How does a small helical protein grip a surface where tryptophans and other greasy side chains lie beside charged ones? It has to cover the former without burying the latter unpaired. That is the problem posed by this site on a bacterial DUF7666 domain-containing protein. Every structure and outcome here is a computed prediction, and none comes from an assay.

The target: MRAYHFVGATLRDGREIPEDGEWLEHESLVAMCESGLHASRHPFDALQYAPGATLCLVDVEGVVEDQDDKLVARRRRIVRRVDATALLREFARWCVLQVIHLRDAPAVVREYLETGREDLRTAAWAAAWDAAWDAAWAAAWDAQRAKFAEMVNAAFGMEER

The starting 90-residue minibinder, our first lead: NKKSVSAFYYFEYVDVIELQEKLSKEELEKLLEKVIEYLEKKKDKEAIELAKLIKEHGFLKALRIIAKNKKLFKLKRKAYKEVIKEKEKQ

## Loop position 5

The binder's Val5 only grazes the target's Trp137 and Gln144. Is p.Val5Thr predicted to help or hurt?

Neither. Threonine brushes target Ala139 and Gln144, and so peripheral a position probably gains little from a hydroxyl. Valine stays.

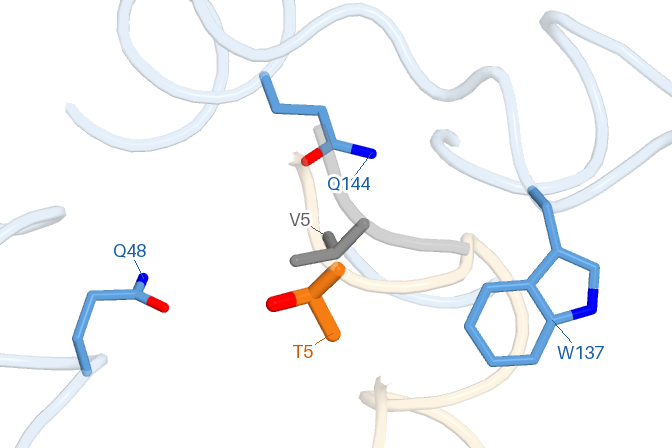
p.Val5Thr with target Gln48, Trp137 and Gln144; close-ups show the old side chain gray, the new one orange and target residues blue. These views use one predicted model apiece and draw its polar contacts as dashes; the description keeps to bonds found in a majority of the models.

## The ring at 13

In the binder's first helix, Tyr13 rests against target Leu47 and Leu88 and hydrogen-bonds to the Ala50 backbone. Should we expect p.Tyr13Lys to bind better or worse?

Better: predicted binding improves, and this variant becomes the current lead. Lysine keeps the Leu47 contact. Lost contacts hardly explain a gain, though a flexible chain may fit here more easily than a ring.

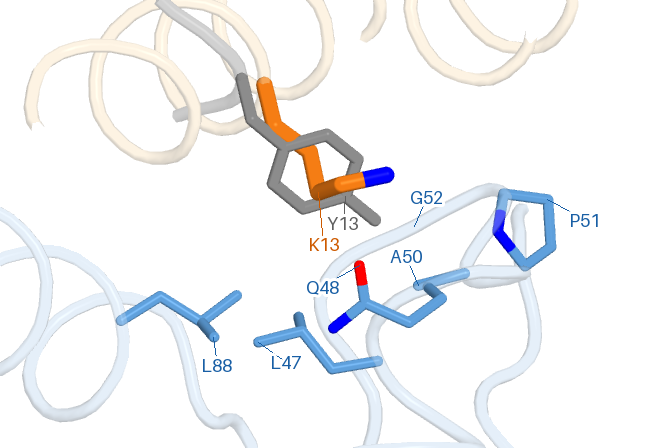
p.Tyr13Lys with target Leu47, Gln48, Ala50, Pro51, Gly52 and Leu88.

## Charge at 13

The binder's new Lys13 lies against target Leu47. After p.Lys13Glu reverses its charge, does the modelled binder attach better?

No, about as before, so lysine stays. Glutamate only skims Leu47, and the pose shifts, with binder Tyr10 gaining a hydrogen bond to target Gln144. The earlier gain therefore seems to owe more to losing tyrosine than to adding positive charge.

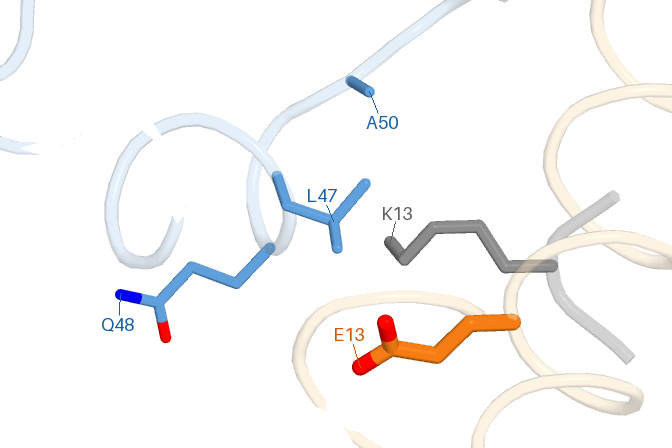
p.Lys13Glu with target Leu47, Gln48 and Ala50.

## Branching at 60

Leu60, in the binder's fourth helix, sits against target Pro51. If p.Leu60Ile were built, would we expect it to beat the current lead?

Probably not; it is predicted to fall short, and we keep leucine. Isoleucine leaves Pro51 and merely grazes target Gln48 and Ala50. Branching closer to the backbone may spoil its reach to the proline ring.

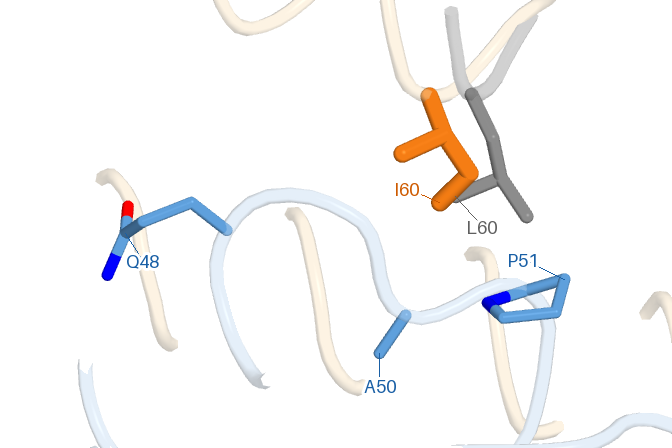
p.Leu60Ile with target Gln48, Ala50 and Pro51.

## Charge at 12

The binder's Glu12 just reaches target Trp129. Does p.Glu12Gln help or hurt in the model?

Neither, and glutamate remains. Glutamine lightly touches target Trp125 and Trp129, suggesting that charge matters little for a side chain of this length.

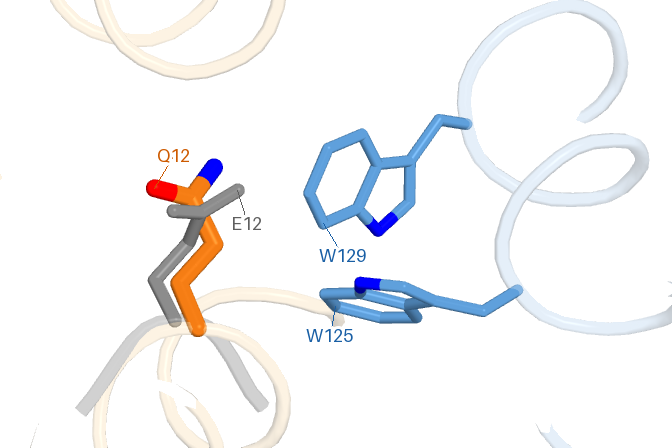
p.Glu12Gln with target Trp125 and Trp129.

## Loop position 6

The binder's Ser6 leans on target Trp137. Suppose we are considering an order for p.Ser6Gly: is its predicted binding better or worse?

It is about the same, so serine stays. Glycine scarcely meets target Trp137 and Ala139. New polar contacts elsewhere, including a salt bridge from binder Lys70 to target Asp134, may offset the loss.

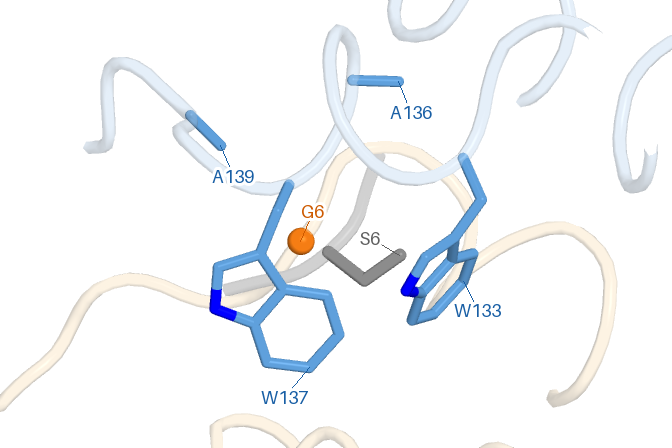
p.Ser6Gly with target Trp133, Ala136, Trp137 and Ala139.

## A ring at 70

Lys70, in the binder's fifth helix, lies along target Trp137. Can you say whether p.Lys70Phe attaches better in the prediction?

No, much as before, and lysine is retained. Phenylalanine leaves Trp137 and only brushes target Trp129. Binder Ala7 loses its backbone hydrogen bond to target Ala136, while binder Lys71 settles against Trp129, so the rearrangements may cancel.

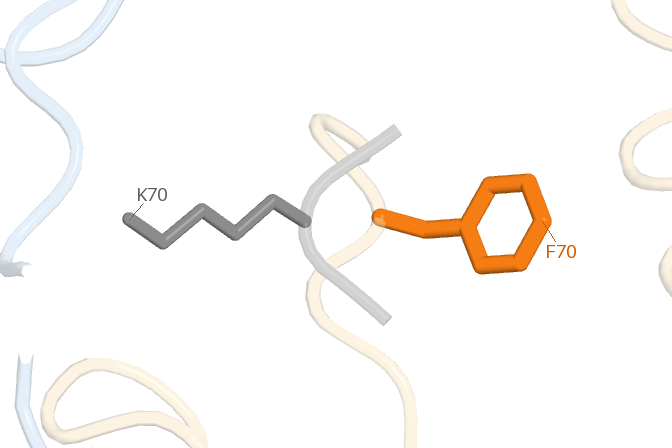
p.Lys70Phe, with the old binder laid onto the new pose and no target residue close enough to draw.

## An aliphatic chain at 70

Start again from binder Lys70 against target Trp137. Would p.Lys70Leu be expected to outdo the current lead?

Probably not; its computed binding is worse, and we set it aside. Leucine finds no lasting partner, and binder Ser6 and Ala7 lose contacts with target Trp137 and Ala136. Neither greasy replacement holds Trp137, but the contacts do not clearly explain why only leucine suffers.

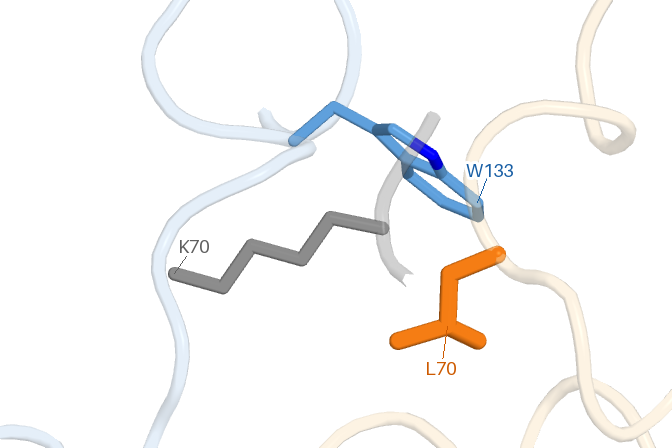
p.Lys70Leu near target Trp133, with the old binder laid onto the new pose.

## The acid at 18

The binder's Glu18 forms a salt bridge with target Arg89. Will p.Glu18Met help or hurt predicted binding?

Neither, so glutamate stays. Methionine rests on target Thr85, and that nonpolar contact may make up for the bridge, since exposed ion pairs are often worth little.

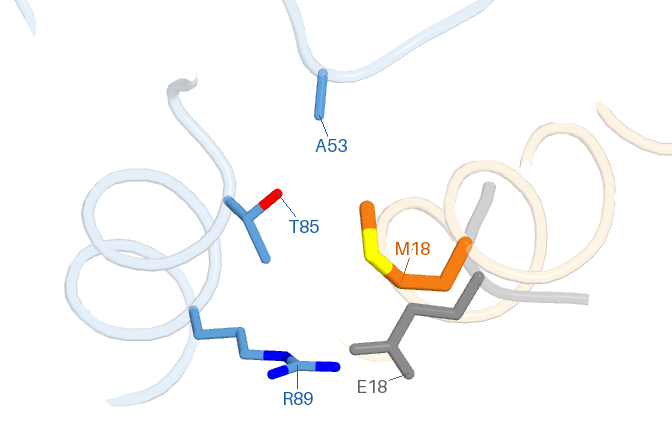
p.Glu18Met with target Ala53, Thr85 and Arg89.

## Position 20

Late in the first helix, binder Gln20 glances off target Pro51. Would an order for p.Gln20Phe bring a better or worse binder, as modelled?

Far worse, so we keep glutamine. The ring makes no closer contact with Pro51, while binder Ala7 loses target Ala136 and binder Lys70 loses Trp137. Its bulk may unsettle the binder's seating, although milder outcomes share these losses, leaving the size of the drop unexplained.

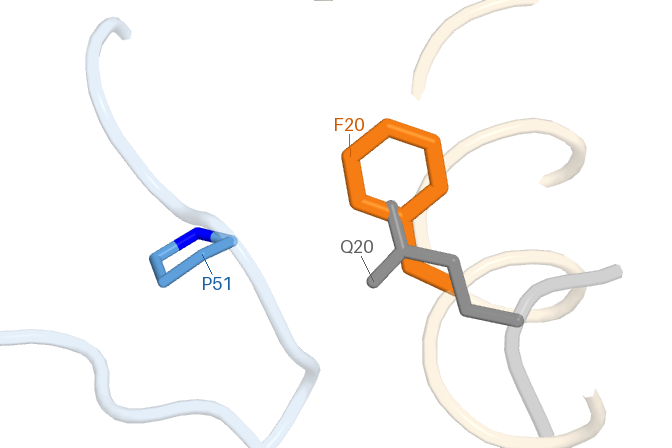
p.Gln20Phe with target Pro51.

## Position 74

In the fifth helix, binder Lys74 makes only faint contact with target Asp134. After p.Lys74Gln, is attachment predicted to improve?

No, it is about as before, and lysine remains. Glutamine is just as loosely placed beside Asp134, so the charge probably contributes little.

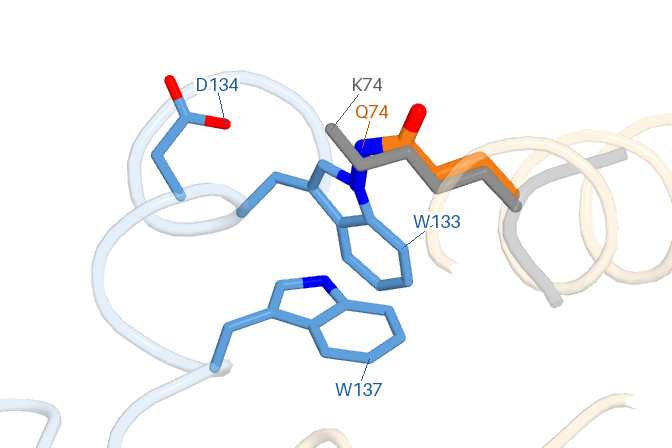
p.Lys74Gln with target Trp133, Asp134 and Trp137.

## Length at 12

Return to binder Glu12, at the edge of target Trp129. Assuming p.Glu12Asp were made, would it beat the current lead?

Most likely, yes: it is predicted to bind better and takes over as the current lead. Aspartate only grazes target Trp125, but binder Tyr80 now lies against that tryptophan. Since glutamine made no difference, the shorter chain may be what counts, perhaps leaving room around Trp125.

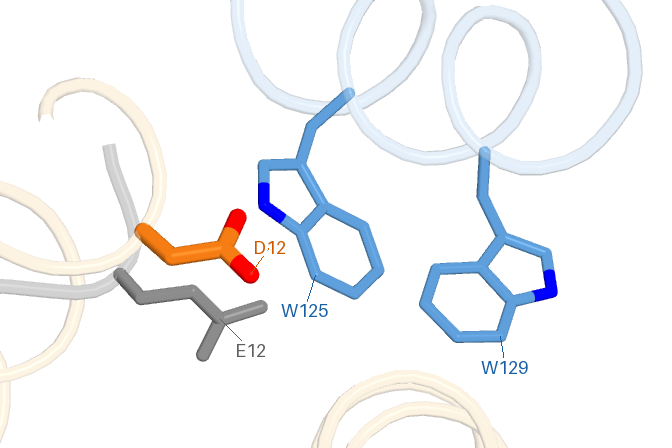
p.Glu12Asp with target Trp125 and Trp129.

## The ring at 11

The binder's Phe11 nestles against target Ala92, Val96 and Tyr112. Does p.Phe11Met help or hurt the computed binding?

It helps, and the edit joins the current lead. Methionine keeps Ala92 and exchanges the others for target Arg93 and Trp125. A flexible, nonpolar chain plausibly follows this surface better than a rigid ring, and sulfur sits well against aromatics.

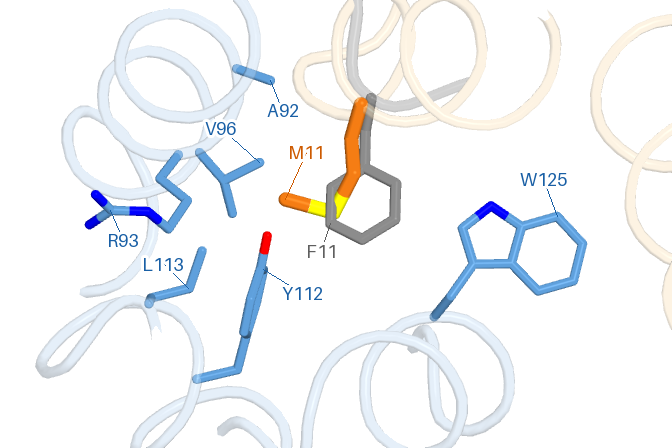
p.Phe11Met with target Ala92, Arg93, Val96, Tyr112, Leu113 and Trp125.

## Size at 14

The binder's Val14 touches target Leu88. Before ordering p.Val14Ala, should we expect better or worse binding?

Neither; the prediction is about level, and valine stays. Alanine meets both Leu88 and Arg89, and binder Asp15 gains a salt bridge to that arginine. A small side chain appears sufficient here.

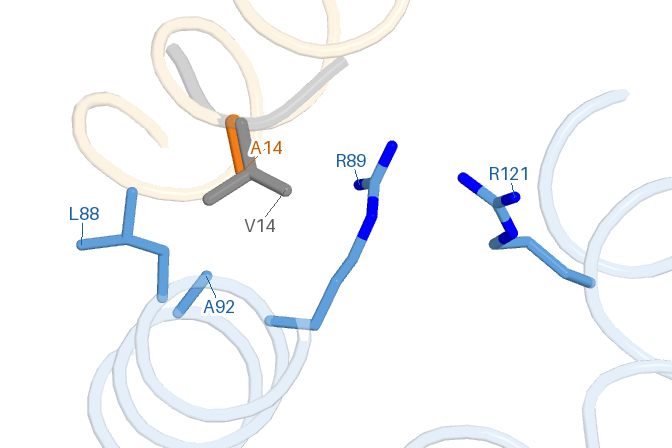
p.Val14Ala with target Leu88, Arg89, Ala92 and Arg121.

## The ring at 80

The binder's Tyr80 lies against target Trp125. Does p.Tyr80Leu make the modelled binder attach better?

No, about as before, so tyrosine is kept. Leucine makes no persistent contact, while binder Met11, Val14 and Asp15 engage target Arg89. These may compensate, but the result also cautions against crediting Tyr80 alone for the gain at position 12.

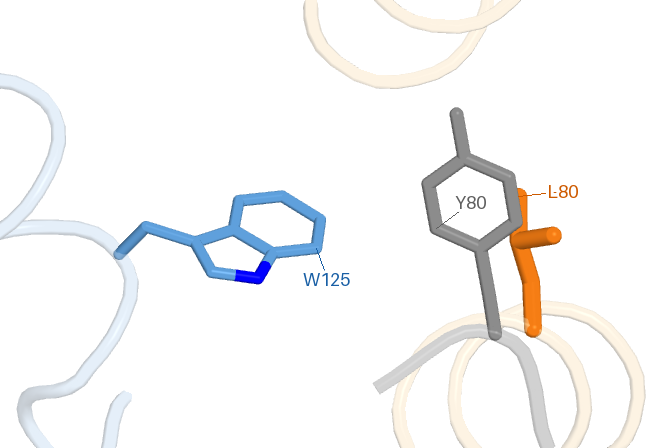
p.Tyr80Leu with target Trp125.

## What this target wants

The best design carries p.Tyr13Lys, p.Glu12Asp and p.Phe11Met. It is predicted to bind far better than the start, with a confidently modelled interface.

Its sequence: NKKSVSAFYYMDKVDVIELQEKLSKEELEKLLEKVIEYLEKKKDKEAIELAKLIKEHGFLKALRIIAKNKKLFKLKRKAYKEVIKEKEKQ

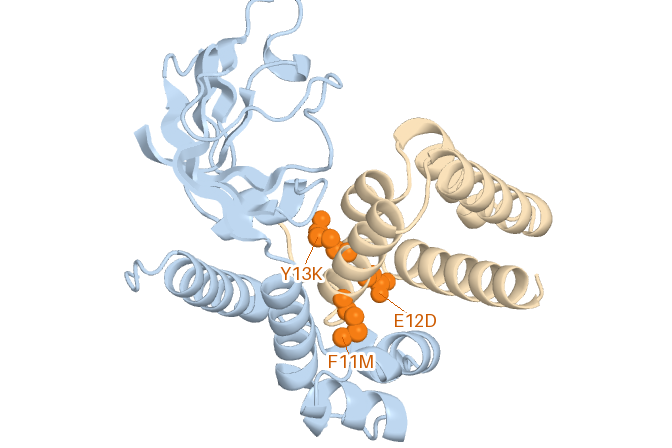
The final complex, with the target pale blue, the binder pale orange and side chains that differ from the start as orange spheres.

The predictions favor a first helix that presents a nonpolar face. Binder Phe8 covers target Val96, Ala132 and Trp133, Tyr10 sits among Phe44, Leu47, Phe91 and Ala92, and Ile17 lies over Gly52 and Ala53, though none of these was edited. The same helix does best with flexible methionine at 11, short aspartate at 12, lysine or glutamate at 13, and valine or alanine at 14.

Around that core, binder Asp15 and Glu18 pair with target Arg121, and Glu18 also with Arg89, although methionine serves as well at 18. Binder Leu60 covers target Pro51, Lys70 pairs with Asp134, and Arg77 and Tyr80 flank Trp125. Positions 5, 6, 74 and 80 tolerate the edits tried.

The predictions argue against the original rings at 11 and 13, isoleucine at 60, leucine at 70 and, above all, phenylalanine at 20. Even on this tryptophan-rich surface, they favor fit over added greasy bulk.